A binder for a surface made mostly of β-strands faces an awkward chemical problem. Strands tend to offer few deep pockets, so affinity must be assembled from shallow packing and from polar groups that are already well served by water. The site considered here, on a CARDB domain-containing protein from a Euryarchaeota archaeon, is largely such a surface. The structures and binding effects below are computed predictions, however plausible, and none has been measured.

Target sequence: MAPPPGIGVPSTGTILLTLENPTSAEETVRILIDDSEVAKLTIPAGATQRASLPIGISAGPATPTSLEAVTAGGKRLQQSVTLVPGGAVPVSLRLE

Starting minibinder, 63 residues: MTEEDLEEIRRARETMSFEEFHIYAQAKFDEMLRRAAAEGKISPKFEKMLAAFVIEYGNEPEA

Backbone model:
């Protein structure tokens, strides 16, 4: 049973992450939300990983959420995402 | 958050499709956030950490 939208409900938004590793090597990627590490993913060479990242957002004014993927080699991919209560935003990142 | 919460989420991740899992995970995180708020234990760090254990295994890059 889902709570009704728009009625003082504590807010959770979700990032639906697709992370592509087109390289010839396995990649271990740290996932950061607003500079806090929330997950570590290991993606085989040539594989694509999907993840669901539910994130608490305050009931106040929406602020952009920063999503970063950092490889062991120091490559960093960053994207800003605006989340809405009860919504899901797809994000695709490609490790090149 | 409890070890039982984490185990429940891990089992759901392993048994649900990606589409089912993200709906479940959002509802579960909302419940845990409400519980922490009721106990007066919400902090900015806690809000962000709720995302930390929701990982979906996806592995089919079919064209």
């Amino acid at each position: 049973m889902a709570p009704p939208p728009g009625i003082g409900v504590p807010s959770t938004g979700t990032i639906l992450l697709t992370l592509e590793n087109p390289t010839s090597a396995e990649e271990t990627v740290r996932i950061l939300i607003d500079d806090s590490e929330v997950a570590k993913l290991t993606i085989p060479a040539g594989a694509t990983q999907r993840a669901s990242l539910p994130i608490g957002i305050s009931a106040g004014p929406a602020t952009p959420t920063s999503l970063e993927a950092v490889t062991a080699g120091g490559k960093r991919l960053q994207q800003s995402v605006t989340l809405v209560p009860g919504g899901a935003v797809p994000v695709s990142l490609r490790l090149e | 958050m409890t070890e039982e919460d984490l185990e429940e989420i891990r089992r759901a991740r392993e048994t649900m499709s990606f589409e089912e899992f993200h709906i479940y995970a959002q509802a579960k995180f909302d419940e845990m956030l409400r519980r922490a708020a009721a106990e007066g234990k919400i902090s900015p760090k806690f809000e962000k950490m709720l995302a930390a254990f929701v990982i979906e295994y996806g592995n089919e890059p079919e064209a």

The binder initially engages through helix 2. Its F18 lies against target L16, R50, A51 and S52, and its H22 against L16. Binder Q26 meets target T12 and G86 and hydrogen-bonds to T14 and the G87 backbone, while binder F29, D30 and L33 together cover target P10, T12 and P54. Each variant is made from the parent sequence, meaning the best design so far, and substitutions always refer to the binder.

The first variant, L50E+N59V, changes a helix 3 leucine that grazes target P54 and a loop asparagine that grazes target T48. Predicted affinity is about the same, so the parent is kept. The binder shifts, gaining a backbone hydrogen bond from I55 to target S52 and packing from V54 to target V38, but F18 loses its contact with S52. Gains and losses may cancel.

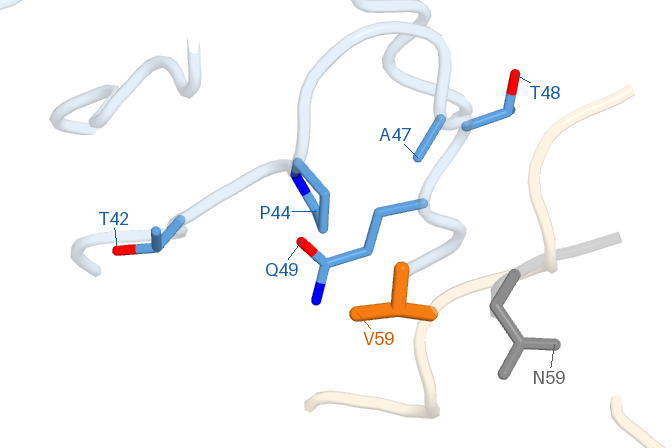
N59V, with the old side chain in gray, the new one in orange, and target residues including T42, T48 and Q49 in blue. The close-ups each come from a single predicted structure, whose polar contacts are dashed; the discussion ignores those that don't recur across predictions.

A51Q+G58A enlarges two helix 3 residues, the first lightly touching target V38 and the second target T48 and Q49. The variant scores level with the parent and is set aside. Q51 hydrogen-bonds to the backbone of target K40, perhaps only repaying the cost of displacing water.

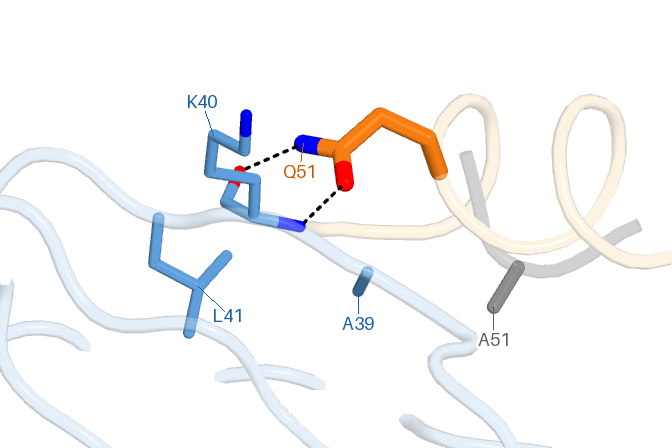
A51Q beside target A39, K40 and L41, with the old binder laid onto the new pose.

In E56W+Y57S, both original residues skim target Q49 and R50. The model finds binding about as likely as before, and the parent stands. S57 settles against target Q49, while W56 only brushes R50 and A51, suggesting that little of its ring is buried against the target.

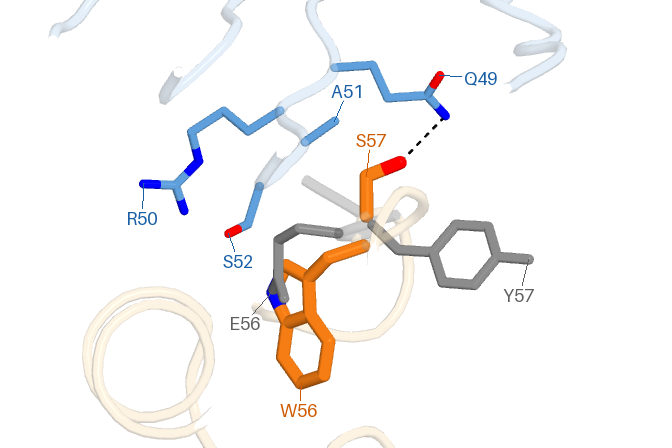
E56W+Y57S alongside target Q49, R50, A51 and S52.

I23V+D30A+A51N+G58A includes one residue with a firm contact, D30 on target T12; A51 and G58 are peripheral, and I23 has no lasting partner on the target. Predicted affinity falls. The model cannot place this binder reliably, so contacts offer no explanation, and none of the four substitutions can be singled out.

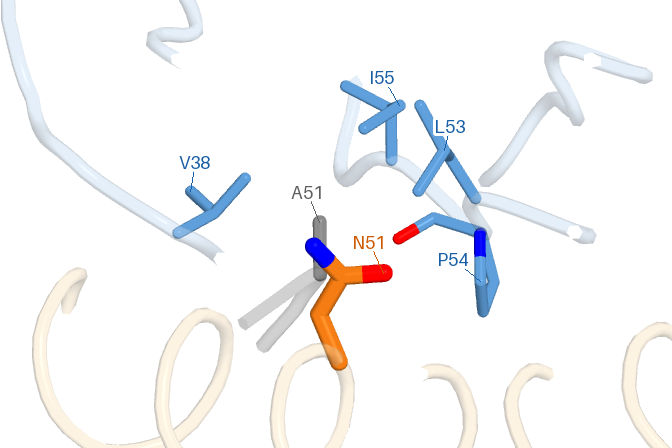
A51N near target V38, L53, P54 and I55.

F18E+R34V replaces the ring lying across target L16 and R50 to S52, along with an arginine at the fringe of target V9 and P10. The variant scores below the parent. Its placement is uncertain, but a carboxylate would plausibly be a poor replacement for a broad nonpolar face. R34V may also contribute.

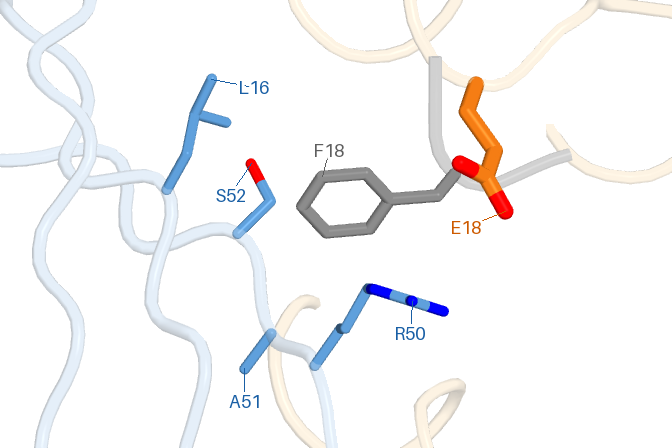
F18E with target L16, R50, A51 and S52.

I55A shortens a helix 3 side chain in slight contact with target A51 and S52. Predicted affinity hardly moves, and the parent is retained. A55 grazes target S52 and L53, so the isoleucine's bulk appears to add little in this arrangement.

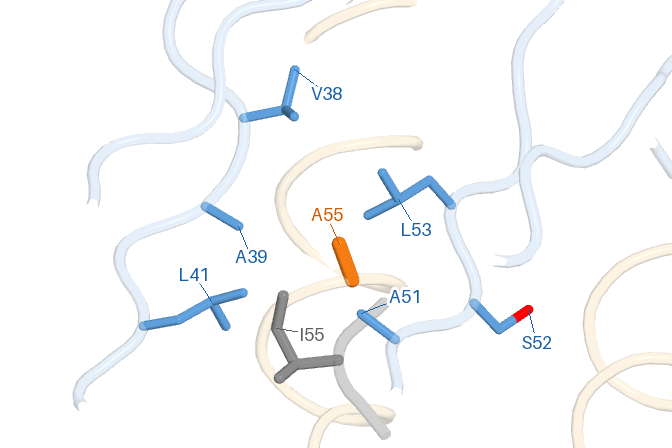
I55A among target residues including V38, A51, S52 and L53.

F18L+E56D exchanges the ring on the target L16 patch for an aliphatic group and shortens a glutamate that skims target Q49 and R50. By the model, this variant is less likely to bind. No dependable bound structure emerges, and this result alone cannot separate the two changes.

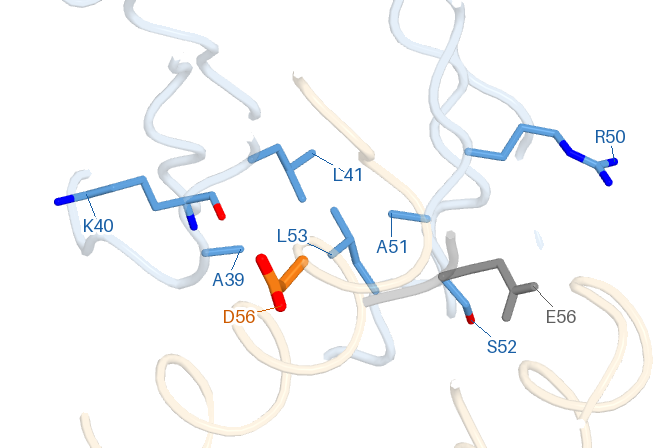
E56D near target K40, L41 and R50 to L53, with the variant laid onto the earlier design's pose.

E56D alone shortens the same glutamate beside target Q49 and R50. It scores about the same as the parent and is not adopted. D56 rests against target Q49. Since this change is tolerated, F18L is the likelier cause of the preceding loss, which suggests that position 18 needs size or a flat ring as well as hydrophobicity.

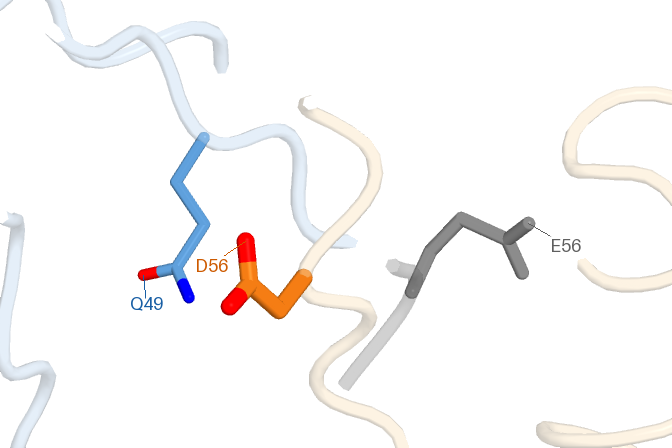
E56D beside target Q49, with the old binder laid onto the new pose.

Q26E+D30E alters two residues on target T12, of which Q26 also hydrogen-bonds to target T14 and the G87 backbone. The pair is predicted to destabilize the complex. The binder's position is unresolved, but one possible reason is that glutamate, unlike glutamine, cannot donate a side-chain hydrogen bond when charged. The longer residue at position 30 could also fit poorly.

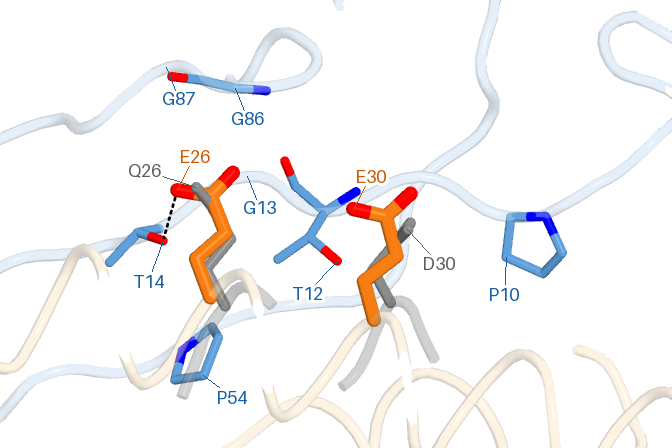
Q26E+D30E with target residues including T12, T14, G86 and G87.

I55A+G58S changes two marginal contacts on helix 3, I55 near target A51 and S52, and G58 near target T48 and Q49. Predicted affinity rises sharply, and this variant becomes the parent sequence. The binder shifts so that A55 forms a backbone-to-backbone hydrogen bond with target S52 and packs against L53, while S58 also hydrogen-bonds to the S52 backbone. Binder K48 now reaches target S36 and V38, and binder E56 bonds to the backbone of target K40.

Because I55A alone was neutral, the gain needs the serine, either by itself or with the alanine. A reasonable inference is that the small side chain lets the helix approach the strand while the hydroxyl secures it there.

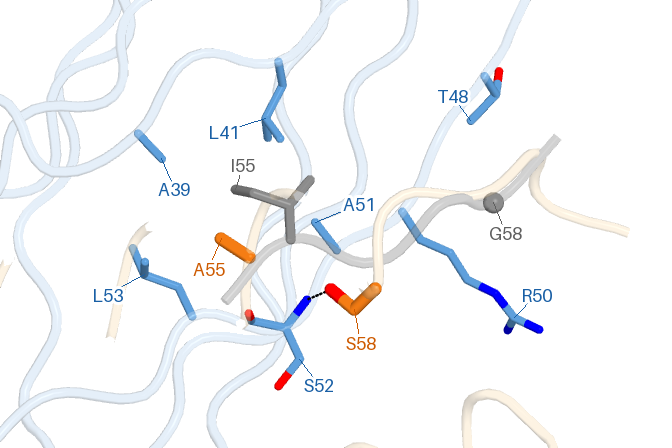
I55A+G58S with target residues including L41, R50, A51, S52 and L53.

F29Y+K48A+A51V+A52I spans helices 2 and 3. In the new parent, F29 lies on target T12, P54 and I55, and K48 hydrogen-bonds to target S36. Binder A51 grazes target V38, with which A52 shares a backbone hydrogen bond. The variant scores far below the parent. Y29 gains a bond to the target G56 backbone, but the binder moves, losing its bonds to target S36, V38 and K40, the A55 bond to target S52, and a salt bridge from E19 to target R50. Added bulk at 51 and 52 may pry helix 3 away, although removing the lysine could matter too.

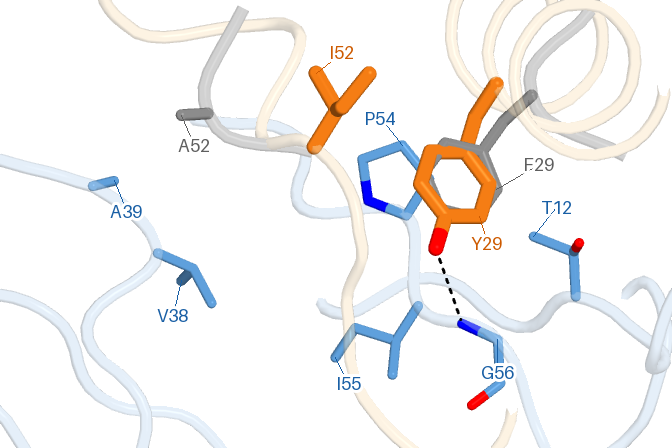
F29Y+A52I with target residues including T12, V38, P54 and G56.

E19K reverses the charge of the helix 2 glutamate paired with target R50. The model rates binding far less likely. It finds no reliable arrangement, but here a single substitution is responsible, probably because it replaces a salt bridge with repulsion between two positive groups.

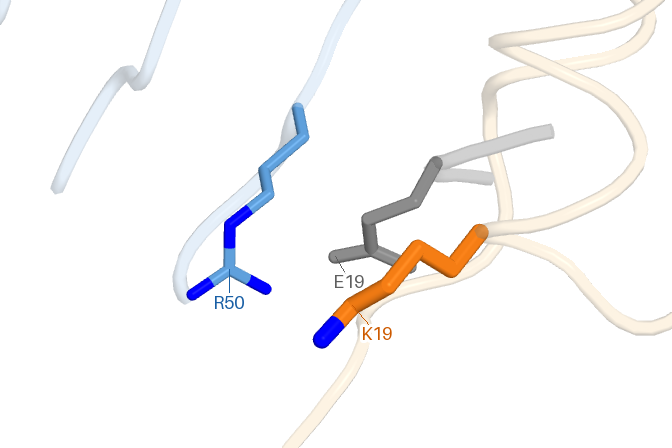
E19K beside target R50.

E62A trims a residue in the binder's terminal loop that rests on target T48 and shares a backbone hydrogen bond with it. The substitution is predicted to stabilize the complex and joins the parent sequence. A62 keeps that bond and extends its packing to target Q49 and R50. Binder N59 gains hydrogen bonds to target Q49 and the T42 backbone, though K48 loses packing on target S36 and V38. The smaller, neutral residue may let the loop lie closer along the strand.

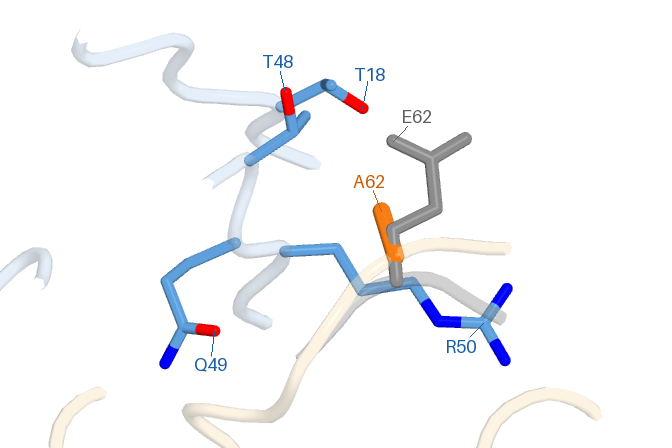
E62A with target T18, T48, Q49 and R50.

E19L+H22L+K48M+E60Q replaces both glutamates that form salt bridges with target R50, the histidine on target L16, and the lysine bonded to target S36. Predicted affinity falls steeply. No trustworthy pose remains. Losing both negative charges around the arginine is a plausible cause, consistent with E19K, but the four effects cannot be separated.

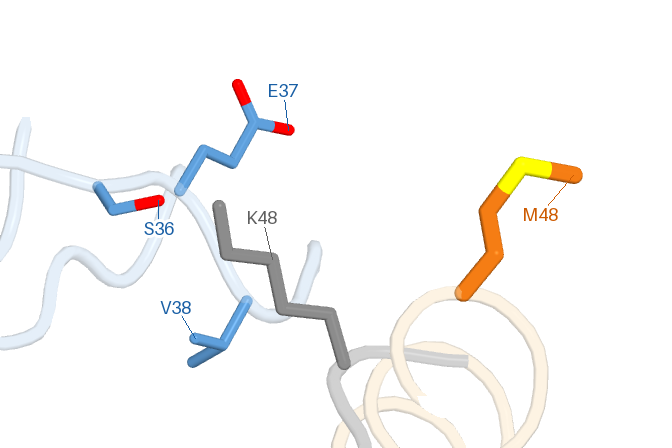
K48M near target S36, E37 and V38, with the variant laid onto the earlier design's pose.

In A37E+E47Q+A51T+Y57I, the original A37 brushes target G8 and V9, and E47 bonds to the target G56 backbone. Binder A51 lightly touches target V38, L53 and P54, and Y57 has no persistent contact. The variant scores above the parent, and all four substitutions are carried forward. T51 packs against target V38 and L53 and hydrogen-bonds to the P54 backbone, and binder E37 meets target V9. The bonds to target G56 and T42 are lost, and I57 stays out of contact. Threonine's methyl and hydroxyl seem suited to nonpolar side chains beside exposed backbone, although its contribution is not isolated.

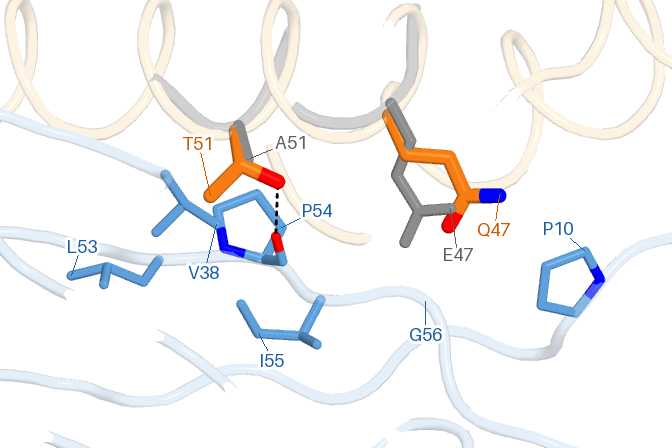
A51T+E47Q with target residues including P10, V38, L53, P54 and G56.

F18R+E60Q changes two neighbours of target R50, the ring that packs against it and a loop glutamate that pairs with its charge. The variant is much less likely to bind, by the model. Its bound geometry is undetermined, but adding a positive charge and removing a negative one beside an arginine is probably unfavorable, as is losing the ring.

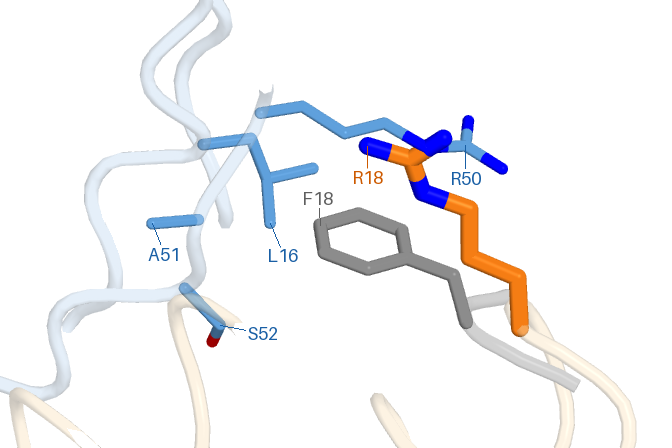
F18R near target L16, R50, A51 and S52, with the variant laid onto the earlier design's pose.

F18Y adds a hydroxyl to the ring covering target L16 and R50 to S52. Predicted affinity is essentially unchanged, and phenylalanine stays. Y18 still lies on target R50 and A51, but trades packing on L16 and S52 for hydrogen bonds to the A51 and S52 backbone. Tolerance of tyrosine supports the inference that this position favors an aromatic ring.

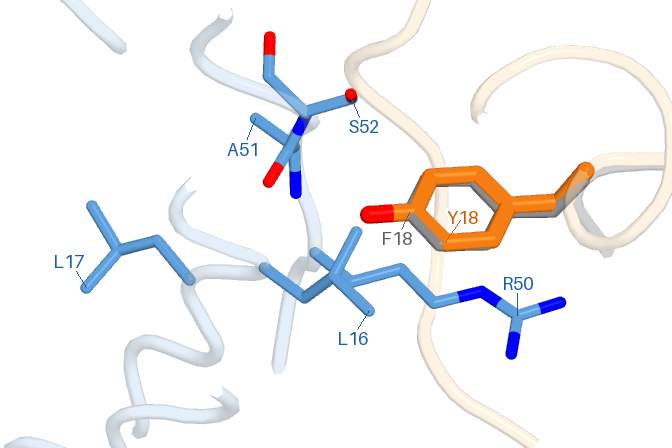
F18Y with target L16, L17, R50, A51 and S52.

A62Y enlarges the loop alanine lying along target T48, Q49 and R50. It scores on a par with the parent and is not retained. Y62 preserves these contacts and the backbone bond to target T48, and also reaches T18. Small size therefore seems unnecessary here, and the benefit of E62A may owe more to removing the glutamate.

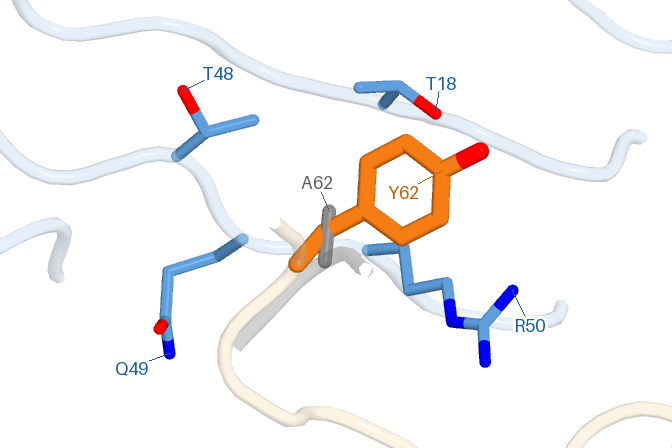
A62Y with target T18, T48, Q49 and R50.

E19D+D30K+K48N+S58K alters four polar contacts, respectively the salt bridge to target R50 and hydrogen bonds to target T12, S36 and the S52 backbone. The combination is predicted to destabilize the complex severely. Without a credible pose, the cause remains open: aspartate may be too short to reach the arginine, or lysine too large for the close approach at position 58.

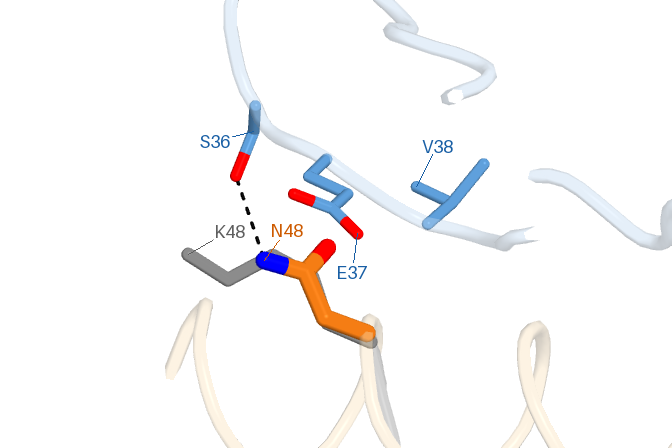
K48N beside target S36, E37 and V38.

The best design overall carries A37E+E47Q+A51T+I55A+Y57I+G58S+E62A, and its predicted affinity is far above that of the starting binder, with a confidently modelled interface.

Final sequence: MTEEDLEEIRRARETMSFEEFHIYAQAKFDEMLRRAEAEGKISPKFQKMLTAFVAEISNEPAA

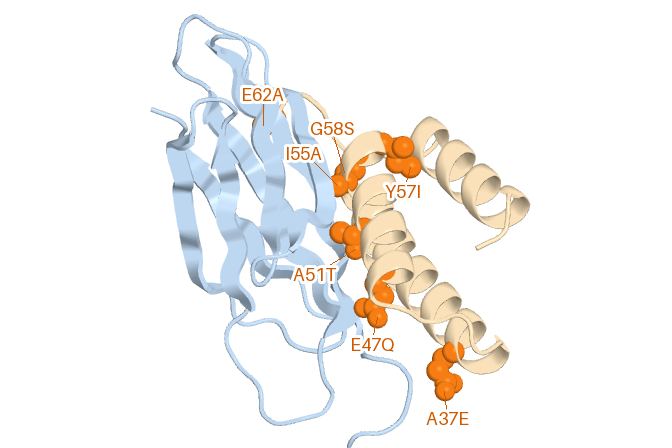
The final complex, with the target in pale blue, the binder in pale orange, and side chains that differ from the start as orange spheres.

For this target, the predictions favor a binder that combines side-chain packing with hydrogen bonds to exposed strand backbone. On helix 2, they favor phenylalanine or tyrosine at 18 and glutamate at 19, both against target R50. Binder H22, Q26, F29 and D30 continue the interface across target L16, T14, T12 and P54, and are prudent to keep, though each was changed only in combination.

On helix 3, the favored arrangement has compact residues facing the strands: T51, A52, A55 and S58 bond to the backbone of target P54, V38 and S52, while K48 reaches target S36. In the terminal loop, the predictions favor E60 as a second partner for target R50, and an uncharged residue, small or large, at 62. They argue against positive charge near that arginine and against losing the ring at 18. Less certainly, they also disfavor combinations that strip away established polar contacts or crowd the places where helix 3 meets the target backbone.